# A minibinder for a Micromonospora GntR-family regulator, substitution by substitution

A tyrosine on one of the target's helices lay at the heart of this site, its ring next door to an arginine and close to a methionine and a histidine. The target was a GntR-family regulatory protein from Micromonospora, possibly a single domain of it.

Target sequence: MPTAPAPYKVIANDFTAKIKSGELKPGDKLPSTRQIADQYSVSMNTAYRAMSLLHDRELITGQPGRGTYVAQPSTQ

The starting 94-residue binder: DLDRLEKMLEAGKISPETDKYFEQNMILFYRYIDLLIKDPKKAAKELEKKISKRELRVYAKAIIFIVEKEGGKDEPEFNKKQLAAGKELLAIAA

Structure prediction before any mutation:
């Protein structure tokens, strides 16, 4: 059985770290899902899973036709 | 936008132009992918509280399409489960 983290989690964690560190700031544009698939050499399926995890973490937002952006920090 | 996604899936192709209209809806739907794989009937019941049966059918077609056309070889066991779950969801939503 695999002992390494699933590829989509690795991708999501990479972006999470960049957002938490401030390397990617609120309003910054993320690569498209297809660009992420190409950059990480993974399938579109894996890239969608990574993006959805980032969305579930409330770290990204977007609108159809406008791309994906770093979300504003959530309030507590 | 649902009509556009459904037509793209029926045509059997995704282009860079259509990717941008498709992407945000799929990101939101993929938040439910693990539940869908684990228990498609439960996932359907939970999703029907939030989206229409037509929306559910279109998203089921979309995740099947992605596995069949864009799934690659990087997660073959997950892809197999996703395909099976998508087909079951499509039947539920029909």
């Amino acid at each position: 059985m695999p002992t390494a983290p699933a590829p989509y989690k690795v991708i999501a964690n990479d972006f999470t770290a960049k957002i938490k560190s401030g390397e990617l700031k609120p309003g910054d544009k993320l690569p498209s899902t297809r660009q992420i698939a190409d950059q990480y050499s993974v399938s579109m399926n894996t890239a969608y899973r990574a993006m959805s995890l980032l969305h579930d973490r409330e770290l990204i937002t977007g609108q159809p036709g406008r791309g994906t952006y770093v979300a504003q920090p959530s309030t507590q | 936008d649902l009509d556009r996604l459904e037509k793209m899936l029926e045509a059997g192709k995704i282009s860079p132009e259509t990717d941008k209209y498709f992407e945000q809806n799929m990101i939101l739907f993929y938040r439910y992918i693990d539940l869908l794989i684990k228990d498609p009937k439960k996932a359907a019941k939970e999703l029907e509280k939030k989206i229409s049966k037509r929306e559910l059918r279109v998203y089921a077609k979309a995740i099947i399409f992605i596995v069949e056309k864009e799934g690659g070889k990087d997660e073959p066991e997950f892809n197999k489960k996703q395909l099976a779950a998508g087909k079951e969801l499509l039947a539920i939503a029909a």

All structures were computed, and every effect described here rests on a model's assessment of the interface, not on measurement. Each design was compared with the parent sequence, meaning the best one so far. Substitutions always refer to the binder.

## p.Ile27Arg

With p.Ile27Arg, predicted affinity was essentially unchanged, and the parent sequence stayed. Ile27, in binder helix 2, had rested against target Tyr48, Met51 and His55, whereas arginine reached only His55. Binder Met26 and Tyr30 picked up target Met51 and Ser52, perhaps offsetting this and other losses.

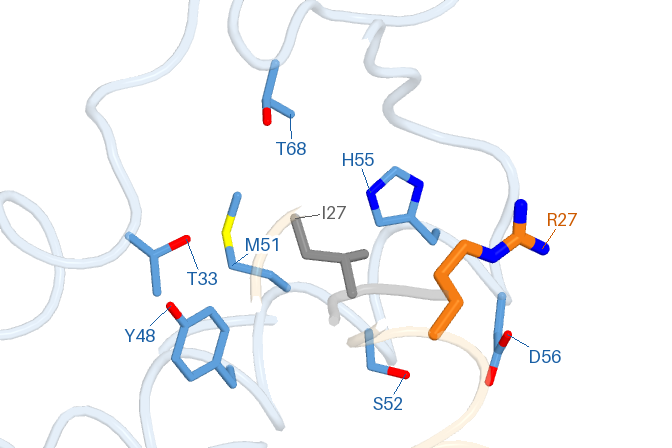
Binder p.Ile27Arg near target Tyr48, Met51 and His55, with the old side chain gray, the new one orange and target residues blue. Throughout, dashed lines are the polar contacts of just the one model drawn; only those that persist from model to model count as bonds in the text.

## p.Asp19Val/p.Ile27Val/p.Glu75Arg

The design carrying p.Asp19Val/p.Ile27Val/p.Glu75Arg underperformed badly in silico and yielded no reliable pose. Binder Asp19 and Glu75 had formed salt bridges with target Arg34 and Arg49, respectively. Removing both acids, adding a positive charge and shortening residue 27 could each have contributed.

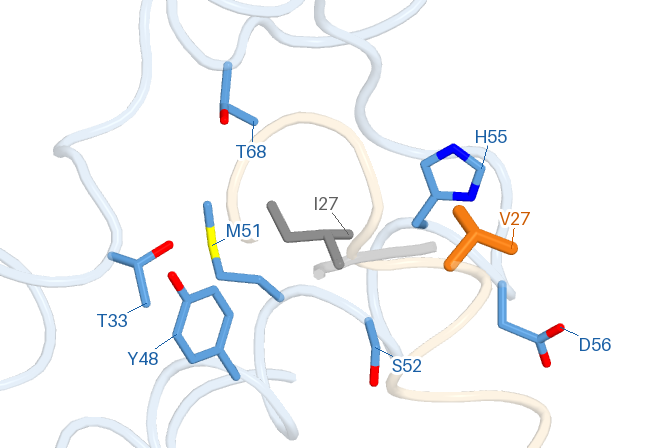
Binder p.Ile27Val, overlaid on the earlier pose, near target Tyr48, Met51 and His55.

## p.Asp19Leu/p.Lys20Arg/p.Glu70Ala

For p.Asp19Leu/p.Lys20Arg/p.Glu70Ala, the predicted effect was negative. Binder Asp19 and Glu70 had both paired with target Arg34, which neither leucine nor alanine could do, although Ala70 kept the backbone hydrogen bond to target Met44. Arg20 only grazed target Gly65, which Lys20 had held through its backbone. Lost charge pairing was a plausible cause, though not an isolated one.

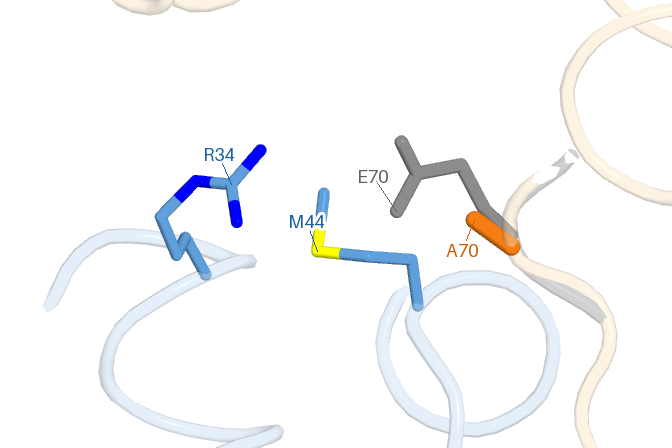
Binder p.Glu70Ala beside target Arg34 and Met44.

## p.Phe78Glu

On its own, p.Phe78Glu was predicted to diminish binding sharply, leaving the placement uncertain. Phe78, in binder helix 5, had lain against target Arg49. An acid might seem a natural partner for arginine, but this position apparently needed the broad face of a ring.

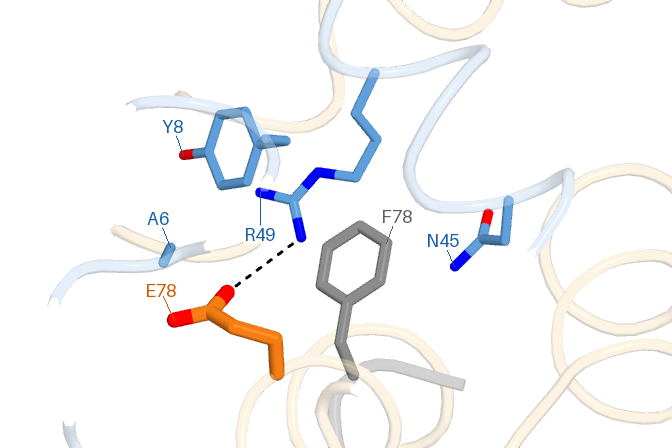
Binder p.Phe78Glu near target Tyr8, Asn45 and Arg49.

## p.Glu23Arg/p.Asn79Phe

After p.Glu23Arg/p.Asn79Phe, the modelled interface deteriorated severely, with no dependable pose. Binder Glu23 had hydrogen-bonded to both the backbone and side chain of target Thr33, and binder Asn79 to target Asn45. Arginine cannot stand in for a carboxylate as an acceptor, and phenylalanine has no polar group, so either substitution could have been responsible.

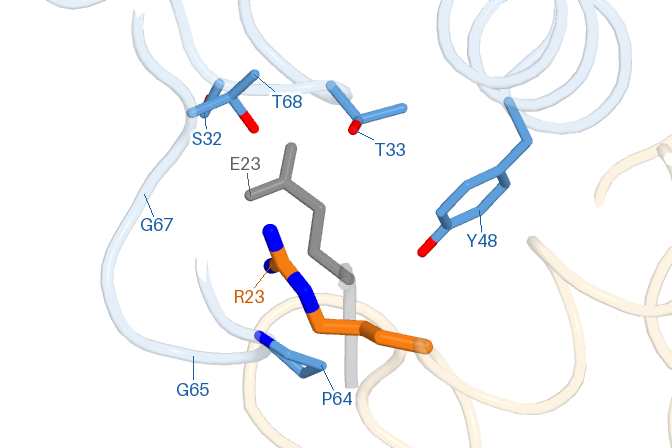
Binder p.Glu23Arg near target Ser32, Thr33 and Tyr48.

## p.Gly71Leu/p.Gln82Leu

The pair p.Gly71Leu/p.Gln82Leu decreased predicted affinity. Gly71, in a binder loop, had made a backbone hydrogen bond to target Ser43, while leucine found no lasting contact. Leu82 lost glutamine's hydrogen bond to target Asn45. Binder Glu70 also let go of target Arg34, suggesting that the loop and its surroundings had shifted.

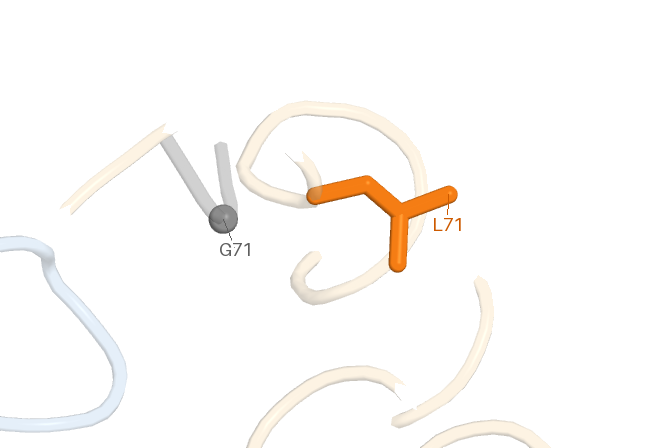
Binder p.Gly71Leu, with the old binder overlaid on the new pose and no target residue near enough to draw.

## p.Glu23Thr/p.Arg31Pro

Combining p.Glu23Thr/p.Arg31Pro had a negative predicted effect. The shorter Thr23 only brushed target Thr33, and Pro31 gave up arginine's salt bridge with target Asp56 and its packing against His55. Proline may also have distorted helix 2, where binder Gln24 lost its hydrogen bond to the backbone of target Gly67.

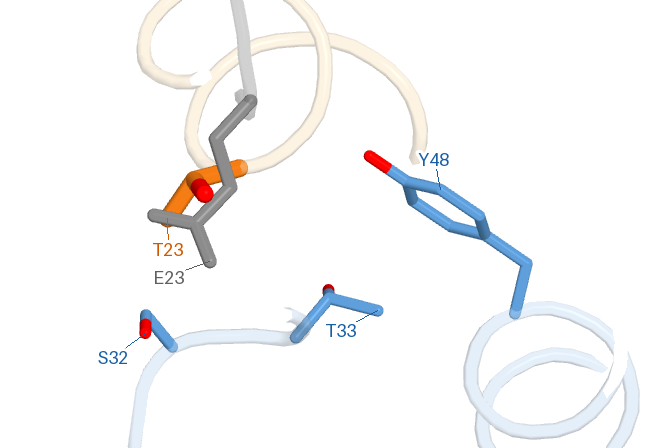
Binder p.Glu23Thr near target Ser32, Thr33 and Tyr48.

## p.Gly86Ala

The p.Gly86Ala design outperformed the parent sequence in silico and replaced it. Neither residue made steady contact with the target. Binder Ile66 gained packing against target Met44, while binder Asp34 lost a salt bridge with target Arg49, so the contacts offered no clear explanation. Alanine favors helices more than glycine does and may have steadied helix 5.

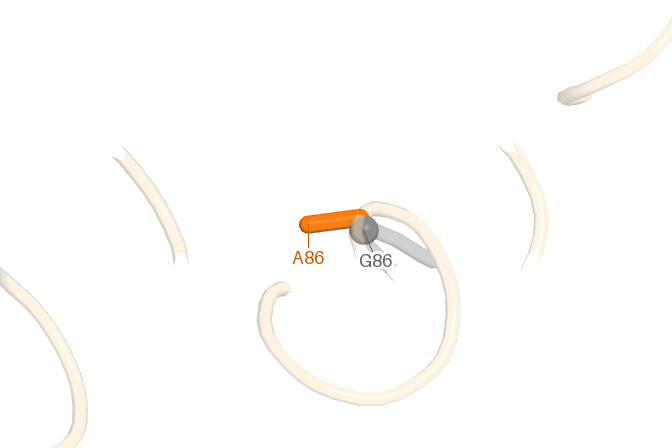
Binder p.Gly86Ala, with no target residue near enough to draw.

## p.Ile27Phe/p.Ile66Ala/p.Asp74Lys

Predicted affinity fell steeply with p.Ile27Phe/p.Ile66Ala/p.Asp74Lys, and no trustworthy pose emerged. Phenylalanine may have crowded the hollow around target Tyr48 and His55. Alanine shortened the helix 4 side chain that had covered target Met44, Asn45 and Tyr48, and lysine removed an acceptor for target Ser43 and Thr46. These effects could not be separated.

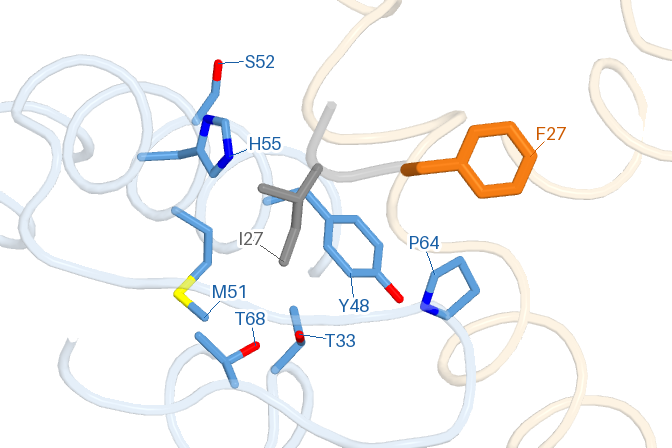
Binder p.Ile27Phe near target Tyr48, Met51, Ser52 and His55.

## p.Phe78Tyr

The predicted effect of p.Phe78Tyr was neutral, and it was not adopted here. Tyrosine lay against target Arg49 as phenylalanine had. Set beside the glutamate result, this suggested that the ring mattered and the hydroxyl was simply tolerated.

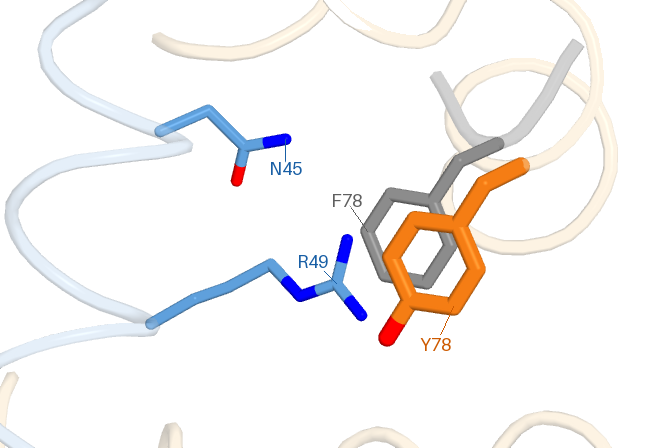
Binder p.Phe78Tyr beside target Asn45 and Arg49.

## p.Tyr30Lys/p.Gly72Ala/p.Phe78Gln

With p.Tyr30Lys/p.Gly72Ala/p.Phe78Gln, the design fell far short in silico and lacked a credible pose. Binder Tyr30 had hydrogen-bonded to target Asn45 and leaned on Tyr48 and Arg49, whereas Gly72 had only skimmed target Ser43. Losing both rings beside Arg49 while adding a positive charge was a likely explanation, although Ala72 could also have strained the loop.

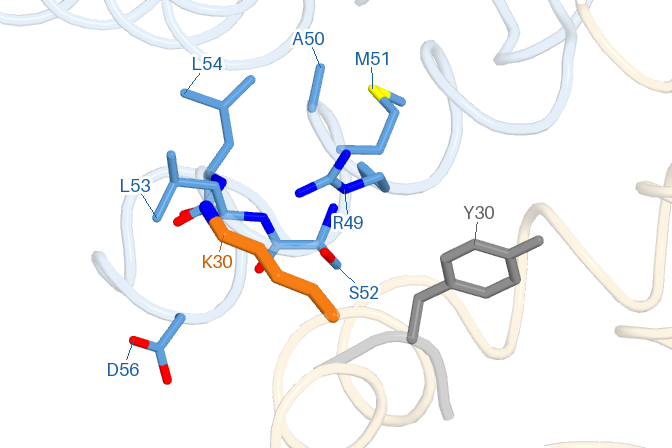
Binder p.Tyr30Lys, overlaid on the earlier pose, near target Arg49, Ser52 and Asp56.

## p.Phe22Gln/p.Asp74Asn/p.Phe78Tyr

Together, p.Phe22Gln/p.Asp74Asn/p.Phe78Tyr improved the modelled interface, and all three entered the parent sequence. Residue 22 had no stable target contact before or after, and Tyr78 stayed against target Arg49. Asn74 traded aspartate's hydrogen bonds to target Ser43 and Thr46 for packing on Pro7, while binder Glu70 gained backbone hydrogen bonds to target Ser43 and Asn45. Since Tyr78 alone had been neutral, the gain probably involved one or both of the others.

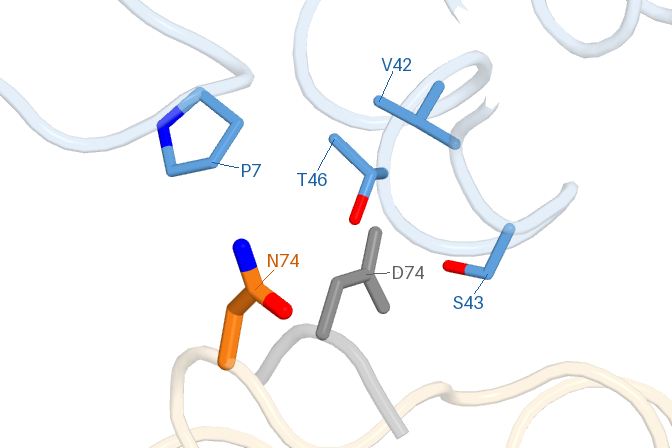
Binder p.Asp74Asn near target Pro7, Ser43 and Thr46.

## p.Tyr21Ile/p.Ile27Gly/p.Gln82Trp

The set p.Tyr21Ile/p.Ile27Gly/p.Gln82Trp was predicted to diminish binding greatly, and the pose became unreliable. Binder Tyr21 had touched target Gly65, and Gln82 had hydrogen-bonded to target Asn45. Glycine removed the side chain that had filled the space between target Tyr48, Met51, Ser52 and His55, and may have loosened helix 2, but its share of the loss was unknown.

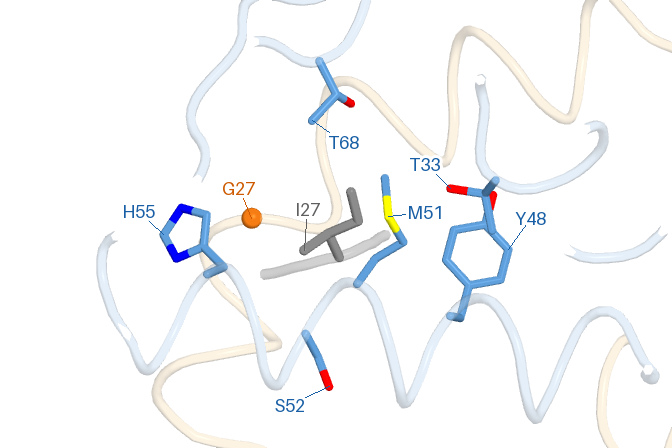
Binder p.Ile27Gly, overlaid on the earlier pose, near target Tyr48, Met51 and His55.

## p.Glu23Ile/p.Arg31Glu

For p.Glu23Ile/p.Arg31Glu, the predicted effect was strongly negative, with no convincing placement. Isoleucine could not reproduce glutamate's hydrogen bonds to target Thr33. Binder Arg31 had hydrogen-bonded to target His55 and paired with Asp56, so reversing its charge presumably turned attraction into repulsion. Neither substitution was tested alone.

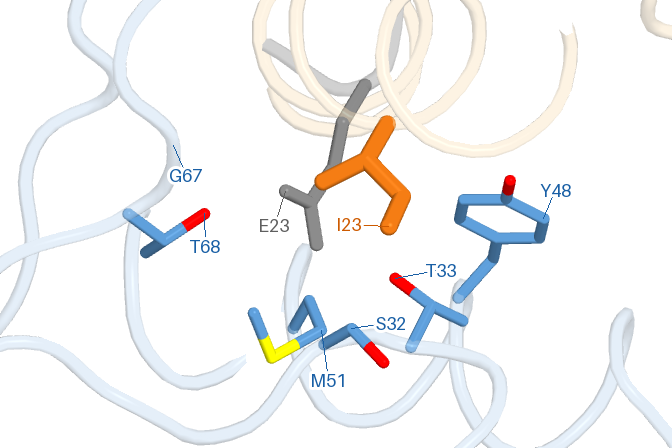
Binder p.Glu23Ile near target Ser32, Thr33 and Tyr48.

## p.Asp19Glu/p.Asn79Gln

The substitutions p.Asp19Glu/p.Asn79Gln were predicted to boost binding, and both were carried forward. Each added a methylene group while keeping the same chemistry. Glu19 preserved the salt bridge with target Arg34 and also reached Met44, whereas Gln79 lost the hydrogen bond to target Asn45. The contacts pointed toward Glu19 as the source of the gain, without proving it.

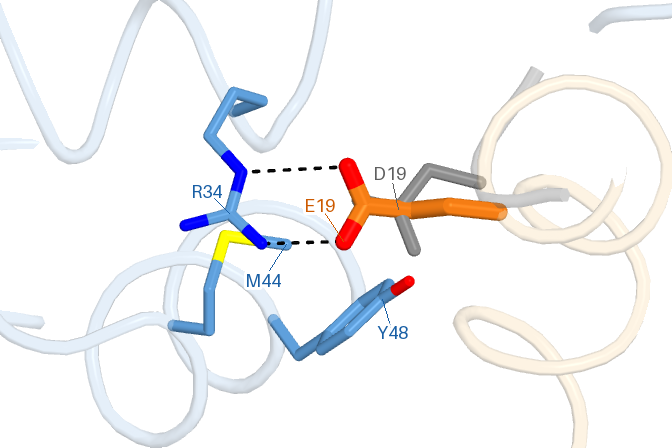
Binder p.Asp19Glu near target Arg34, Met44 and Tyr48.

## p.Glu75Ile

With p.Glu75Ile, the modelled interface deteriorated markedly. Glu75, in a binder loop, had packed against target Tyr8 and formed a salt bridge with Arg49, while isoleucine made no sustained contact. Binder Asp34 regained its own bridge to Arg49, yet this did not rescue the design, suggesting that the acid's position mattered as well as its charge.

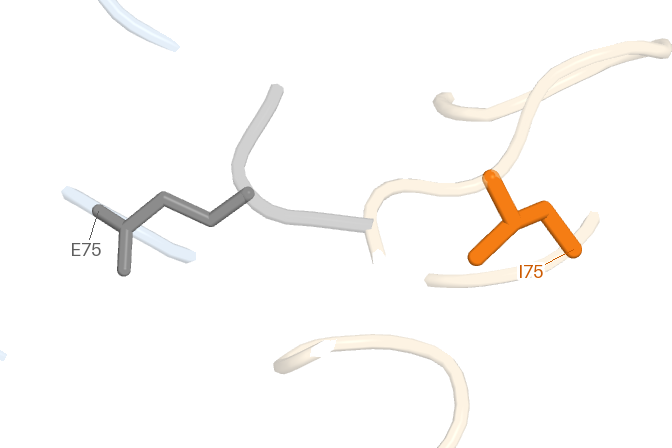
Binder p.Glu75Ile, with the old binder overlaid on the new pose and no target residue near enough to draw.

## What the target asked of a binder

The best design carried p.Asp19Glu/p.Phe22Gln/p.Asp74Asn/p.Phe78Tyr/p.Asn79Gln/p.Gly86Ala. It far outperformed the starting binder in silico, and its interface was predicted with confidence.

Final sequence: DLDRLEKMLEAGKISPETEKYQEQNMILFYRYIDLLIKDPKKAAKELEKKISKRELRVYAKAIIFIVEKEGGKNEPEYQKKQLAAAKELLAIAA

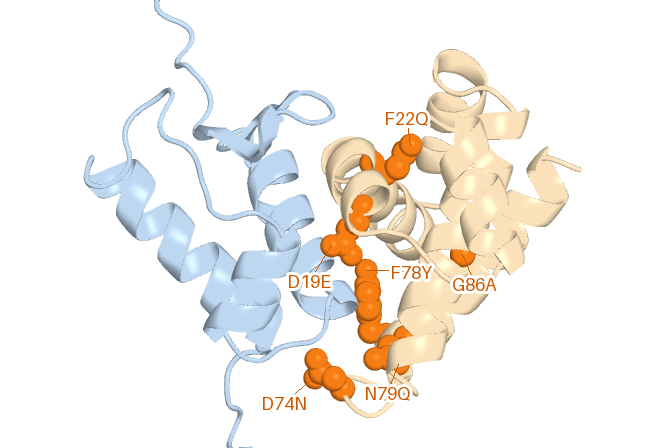
The final complex, with the target pale blue, the binder pale orange and side chains that differ from the start as orange spheres.

The clearest preferences surrounded target Arg49, where the predictions favored an acid at binder position 75 and an aromatic ring, phenylalanine or tyrosine, at 78. Binder Tyr30 also lay against this arginine and hydrogen-bonded to target Asn45, as did binder Gln82.

Along helix 2, the predictions favored an acid at 19 for target Arg34, glutamate at 23 for target Thr33 and arginine at 31 for target His55 and Asp56, although this evidence came from combined substitutions. Binder Met26, Ile27 and Ile66 covered target Tyr48, with arginine tolerated at 27. Binder Gln24, never varied, hydrogen-bonded to target Gly67 and Thr68. Away from the interface, alanine was preferred to glycine at 86.

The predictions argued against stripping acids from beside the target's arginines, removing the rings next to Arg49, placing an acid opposite Asp56 or putting proline or glycine into helix 2. They favored modest substitutions that preserved these pairings.